The surface this antibody covers is mostly helical, with exposed charges set around a patch of alanines and aromatic side chains. It belongs to a TfoX N-terminal domain-containing protein from Comamonadaceae.

The target's sequence is: MPARPIAPETLRLIGAVQDALAERLGAQATVEERTLFGCHAFMVDGKLCLAVKGEDLLVRLPPQDHAATAEQPAVRELDSRGGMPGYFWVEPAGYATRAQWEHWVDAALAYNPRAKASPRRRKK

Our starting antibody Fv is: VH: EVQLVESGGGLVQPGGSLRLSCAASGFNFGYYVMSWVRQAPGKGPEWVANIIGEIKITHYVDSVKGRFTISRDNAKNSLYLQMNSLRAEDTAVYYCARIQHVDLHFDYWGQGTLVTVSS VL: DIQMTQSPSSLSASVGDRVTVTCRASEFISKSVNWYQQKPGKAPKVLIYAASKLQSGVPSRFSGSGSGTDFTLTISSLQPEDFATYYCQQGYDYPLTFGQGTKLEIK

A model of the two together, with the target as the first chain:
Amino acid sequence: MPARPIAPETLRLIGAVQDALAERLGAQATVEERTLFGCHAFMVDGKLCLAVKGEDLLVRLPPQDHAATAEQPAVRELDSRGGMPGYFWVEPAGYATRAQWEHWVDAALAYNPRAKASPRRRKK
Amino acid sequence: EVQLVESGGGLVQPGGSLRLSCAASGFNFGYYVMSWVRQAPGKGPEWVANIIGEIKITHYVDSVKGRFTISRDNAKNSLYLQMNSLRAEDTAVYYCARIQHVDLHFDYWGQGTLVTVSS
Amino acid sequence: DIQMTQSPSSLSASVGDRVTVTCRASEFISKSVNWYQQKPGKAPKVLIYAASKLQSGVPSRFSGSGSGTDFTLTISSLQPEDFATYYCQQGYDYPLTFGQGTKLEIK
């Protein structure tokens, strides 16, 4: 089947992440973009860092901060049953300003060196 | 082509109310942050309010909090501003505007509707 | 609140001149500056966003630069249709704020 065209708003968010990573990462960092679970994923040094689905931004953050992060406005847990601590969807209202945007990007990049490599992907 | 058409402006006494409307076309209205921006005679623009996303999260400039309410009807491609307890300093041309995030910039504006608050 | 201060308030220039307008933020705003052109009787129109990104359909003679607190809009070769008032606006944090404007007159 032909792939659905990516909405302009999604392409814009993908571009915003690309720009943010290019501005923050040195030449030694490896960034790979790929589709993962229906999302446009940004792998930084072999580990999932950020992803885009629709207009939502996935951020990977320290699991120990999960409860505090989950209570922020416009933020949803990736797995509401607690199976994916540290993974969050941030909706447009949560990243709309440059300050909010940089907060999420910087937090994800700050965690990324400590993140474990992604496990082998499974389909259920 | 993107079009934004405001209506509902007019002359009103201090303490009065007005409801502004904005009809949108030419884009997927529900995907965008929508905003009201006003411009008093001889002055620069002033951001008034945003309404974001399906949840309809709102933000207001402090001078209008508690008096103005931004709302949207995505099925009708319409944006609204209910203005209560109007004051002379609310006199301005009110623009409906489409916002892009990140960096919240106003990429399309309507022609504006004039609100005059005078005794 | 983040104040945006533009300079100059007005300037006159000739067709073909290079023109620079500046905008200073009262606190750090990263590169979150957007620039608008407004002609009399019309709504503003965005030219530049994120300090330096050119909006689609805007002539390449317009450019922007800066980061932090100091930003510039440059018109590399002024044209007669560039007569207008120019505003900067920050999108770094709420409330969103505009500069007071720079009126450009062409002779």

HC and LC mark the antibody's heavy and light chains, each numbered sequentially; residues without either label belong to the target. Every structure and outcome here is a model's prediction, untested by experiment.

We begin in CDR-H3 with HC Val102Ile, which is predicted to improve affinity greatly. Valine rests against Tyr95 and Trp101. Isoleucine keeps those contacts and adds backbone hydrogen bonds with Ala96 and Arg98. HC Gln100 gains a hydrogen bond to Arg12, while HC His101 leaves Ala96. The extra carbon probably fills the hydrophobic site better and settles the loop. This becomes the current lead.

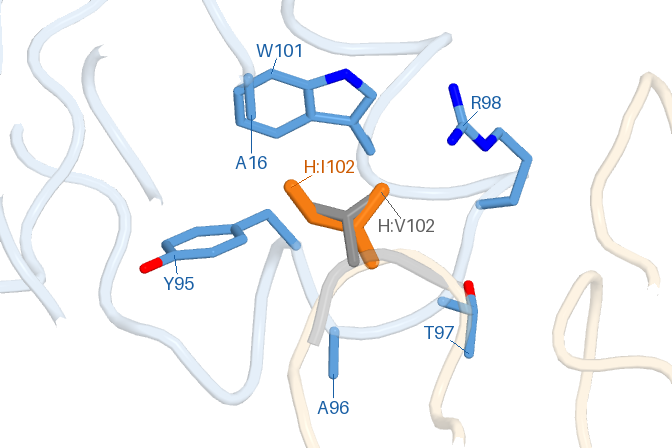
HC Val102Ile near Tyr95, Ala96, Arg98 and Trp101, with the old side chain gray, the new one orange and target residues blue. Dashes in these pictures mark polar contacts in a single prediction; the text goes by what most predictions agree on, which may be fewer bonds.

Here HC Asp103Ser, LC Gly91Met and LC Tyr92Phe together lower predicted binding sharply. In the current lead, all three positions engage Arg98: the aspartate through a salt bridge, the glycine through its backbone, and the tyrosine through packing. The variant cannot be placed reliably. Lost charge or crowding might be responsible, but we cannot separate them.

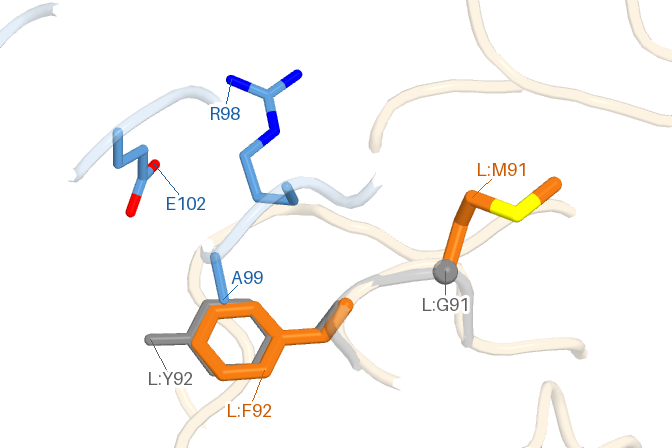
LC Tyr92Phe and LC Gly91Met near Arg98, Ala99 and Glu102, laid onto the earlier design's pose.

With HC Ile102Phe, the variant is expected to bind far less strongly than the current lead. The ring keeps isoleucine's contacts and also reaches Arg12, Leu13 and Ala16, but LC Ser30 and LC Lys31 lose their packing against Arg98. Phenylalanine may be too bulky, gaining local contacts at the expense of the wider fit.

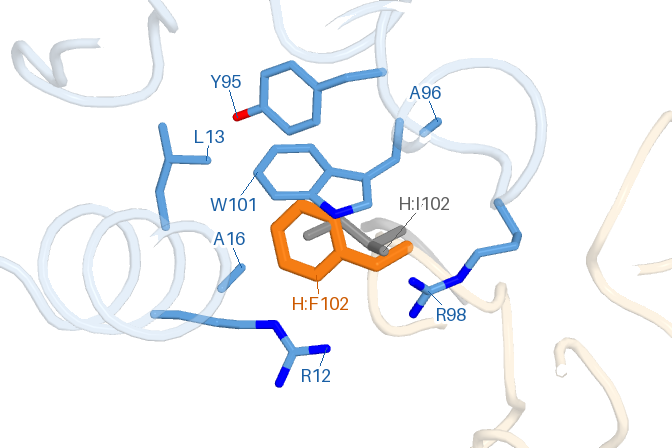
HC Ile102Phe among Arg12, Leu13, Ala16, Tyr95 and Trp101.

Next come HC Asp103Trp, LC Ser30Gln and LC Lys31Arg, which greatly weaken predicted affinity. The original residues all meet Arg98, while the serine also hydrogen-bonds to Glu102 and the lysine pairs with Glu23. No dependable binding geometry emerges for the variant. Larger side chains and the missing negative charge plausibly disturb this cluster.

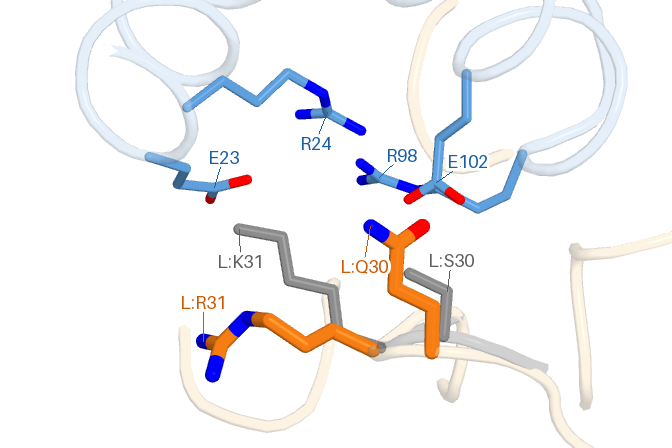
LC Ser30Gln and LC Lys31Arg near Glu23, Arg98 and Glu102, laid onto the earlier design's pose.

Combining HC Asp103Glu, LC Tyr49Arg and LC Asp93Tyr lowers computed binding steeply, and leaves the antibody's placement uncertain. Beforehand, LC Tyr49, in the framework, has no stable contact, and LC Asp93 only grazes Thr97. Glutamate keeps the charge that pairs with Arg98, though its extra length may not fit. Either companion substitution could also be at fault.

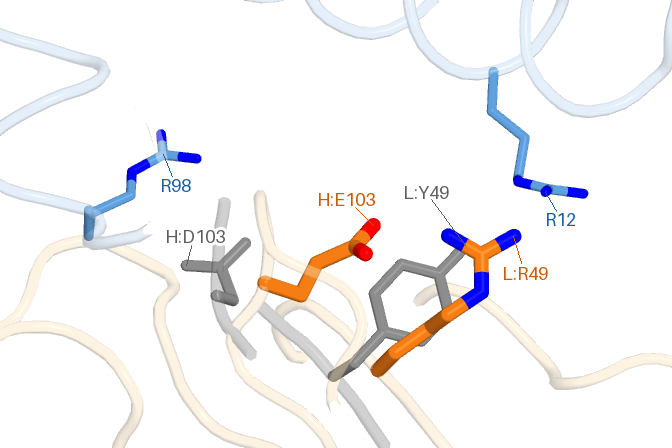
HC Asp103Glu and LC Tyr49Arg with Arg12 and Arg98.

The HC His105Arg variant, in CDR-H3, is modelled as binding much less strongly. Neither side chain holds a lasting contact with the target. Elsewhere, HC Ile55 gains contact with Ala74 and HC Asp103 with Arg98, but HC Ile102 loses its backbone hydrogen bond to Arg98. The effect seems indirect, perhaps a shift in the loop.

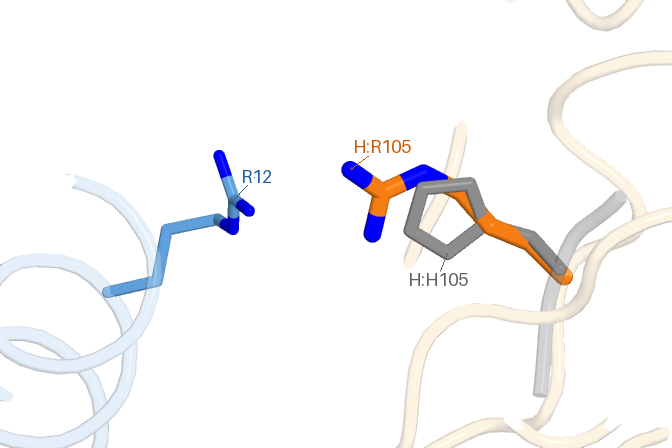
HC His105Arg shown with Arg12.

In CDR-L1, LC Ser32Pro weakens predicted affinity. Proline lies against Arg98 as serine does, yet HC Asp103 loses its salt bridge and LC Ser30 its packing there. LC Lys31 also moves away from the arginine's like charge. The rigid ring probably reshapes the space that holds Arg98.

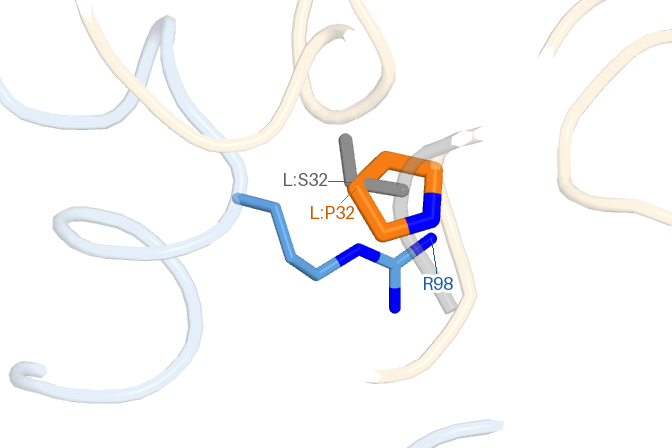
LC Ser32Pro beside Arg98.

Here LC Tyr94His, in CDR-L3, keeps predicted binding about steady. Tyrosine leans on Thr97, whereas the smaller histidine only brushes it, so this contact appears to contribute little. We keep the current lead.

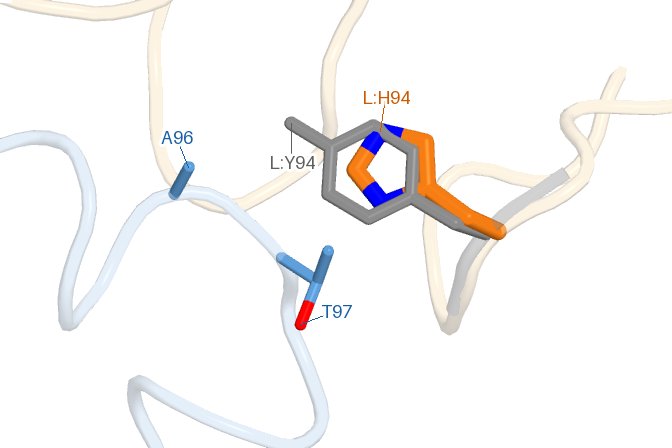
LC Tyr94His near Ala96 and Thr97.

A variant with HC Tyr31His, HC Ile57Thr and LC Lys53Pro is expected to bind about as strongly as the current lead. Histidine adds a hydrogen bond to the existing contact with Glu9, threonine still touches Ala93, and proline gives up lysine's salt bridge with Asp19. These effects may be small, or may cancel. None of the substitutions is kept.

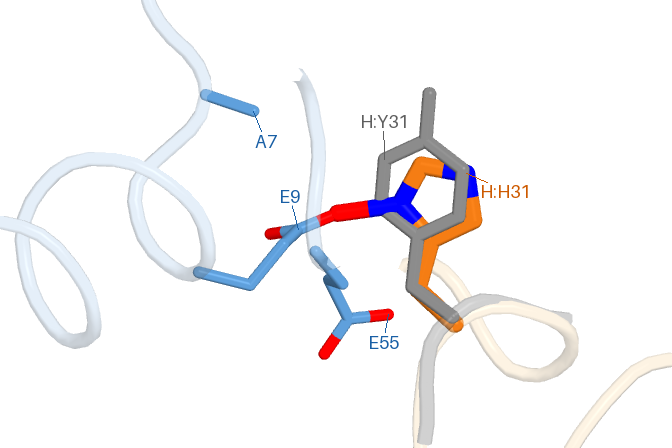
HC Tyr31His near Ala7, Glu9 and Glu55.

Now take HC Ile55Arg, HC Ile57Thr and HC His101Val, which together improve predicted affinity. In CDR-H2, HC Ile55 hardly reaches Glu91, while arginine lies against it and forms a salt bridge. Threonine preserves the Ala93 contact. Valine trades histidine's hydrogen bond to Glu55, and its contacts with Pro92 and Tyr95, for nonpolar contact with Ala96. The new charge pair is an appealing explanation, but no variant isolates it. All three substitutions enter the current lead.

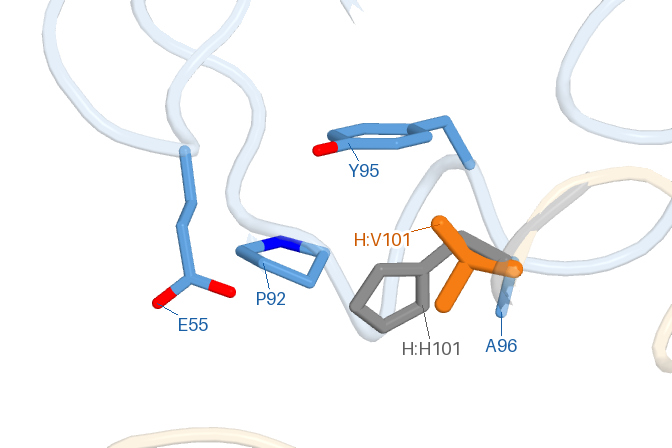
HC His101Val near Glu55, Pro92, Tyr95 and Ala96.

Back in CDR-L3, LC Asp93Ser leaves computed binding essentially steady. Both residues only skim Thr97, suggesting that the charge matters little here. The current lead stands.

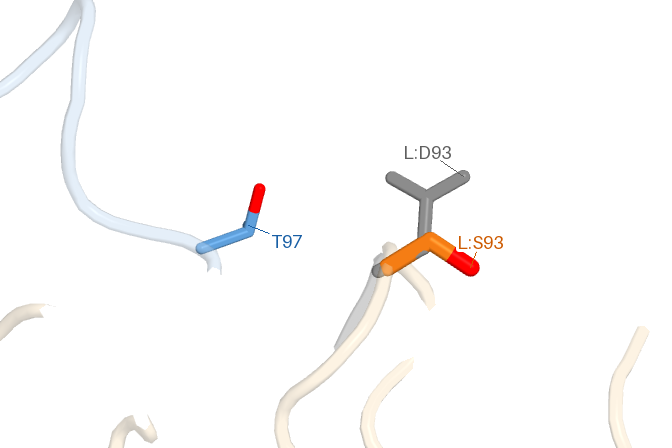
LC Asp93Ser beside Thr97.

With HC Tyr32Asp, LC Lys53His and LC Tyr92Trp, the variant is predicted to bind about as strongly as the current lead, and is set aside. Aspartate loses tyrosine's contact with Glu9 and its hydrogen bond to Arg12, while histidine loses the Asp19 salt bridge. Tryptophan keeps the backbone bonds to Thr97 and Ala99, still covers Arg98, and extends to Glu102. That broader contact might offset the losses.

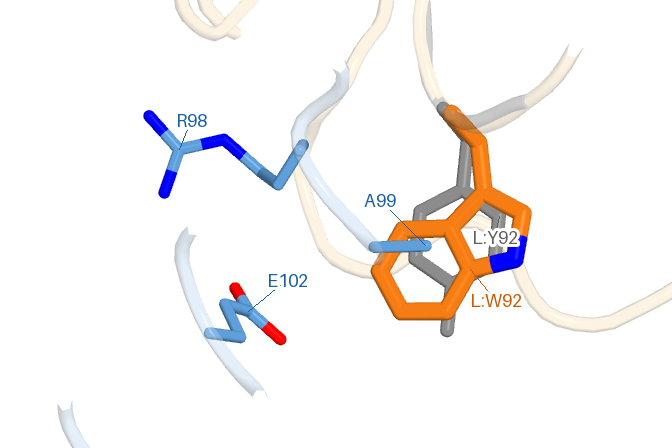
LC Tyr92Trp near Arg98, Ala99 and Glu102.

In CDR-H1, HC Tyr31Asn leaves predicted affinity much as it is. Tyrosine touches Glu9 and Glu55; asparagine lets go of Glu55 but hydrogen-bonds to Glu9. It looks like an even exchange, and the tyrosine stays.

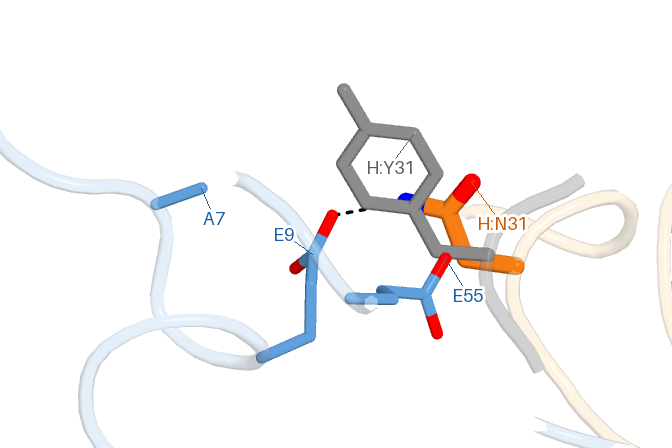
HC Tyr31Asn near Ala7, Glu9 and Glu55.

Here HC Ile52Leu, LC Gly91Tyr and LC Tyr92Gln lower predicted binding sharply. The isoleucine normally rests on Pro92 and Ala93, while the two LC residues make backbone bonds along Thr97 to Ala99. The model finds no trustworthy arrangement for the variant. Crowding at the glycine's position is plausible, as it was with methionine, but neither was tried alone.

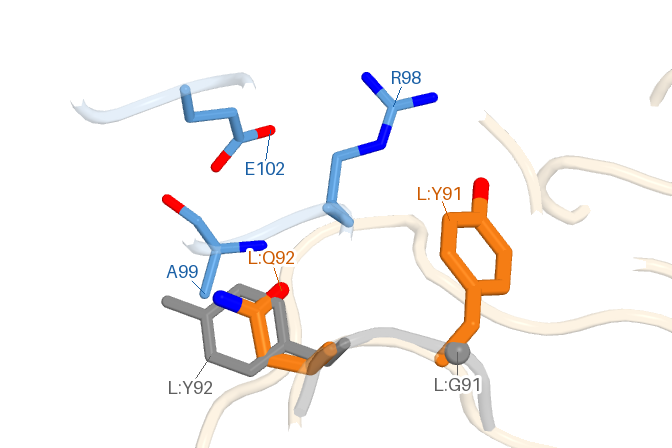
LC Tyr92Gln and LC Gly91Tyr near Arg98, Ala99 and Glu102, laid onto the earlier design's pose.

The best design therefore carries HC Ile55Arg, HC Ile57Thr, HC His101Val and HC Val102Ile. It is predicted to bind far more strongly than the start, and its interface is modelled with confidence.

Its sequence is: VH: EVQLVESGGGLVQPGGSLRLSCAASGFNFGYYVMSWVRQAPGKGPEWVANIIGERKTTHYVDSVKGRFTISRDNAKNSLYLQMNSLRAEDTAVYYCARIQVIDLHFDYWGQGTLVTVSS VL: DIQMTQSPSSLSASVGDRVTVTCRASEFISKSVNWYQQKPGKAPKVLIYAASKLQSGVPSRFSGSGSGTDFTLTISSLQPEDFATYYCQQGYDYPLTFGQGTKLEIK

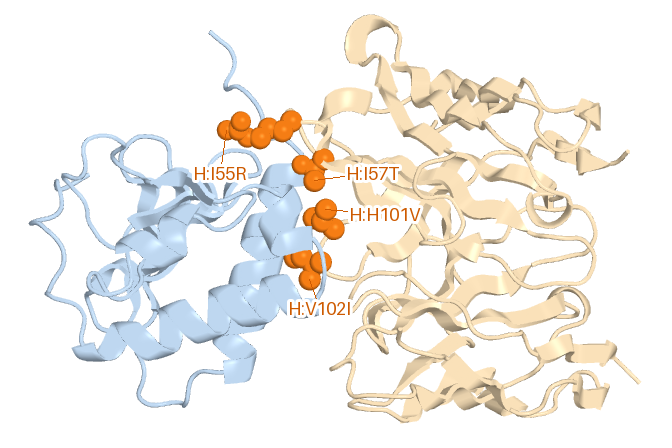
The final complex, with the target pale blue, the antibody pale orange and side chains that differ from the start as orange spheres.

So what does this target want? The predictions favor a medium-sized, branched hydrophobic side chain at HC 102, against Tyr95 and Trp101, with isoleucine ahead of both valine and phenylalanine. They also favor preserving the surroundings of Arg98: aspartate at HC 103, serine at LC 32, glycine at LC 91 and an aromatic ring at LC 92. Of these, only the serine was changed alone. Arginine at HC 55, facing Glu91, is favored as a set with HC Thr57 and HC Val101.

There appears to be more freedom at HC 31 and at LC 53, 93 and 94. What the predictions discourage is an oversized side chain at HC 102, arginine at HC 105, proline at LC 32, and combinations that add bulk or remove the negative charge around Arg98.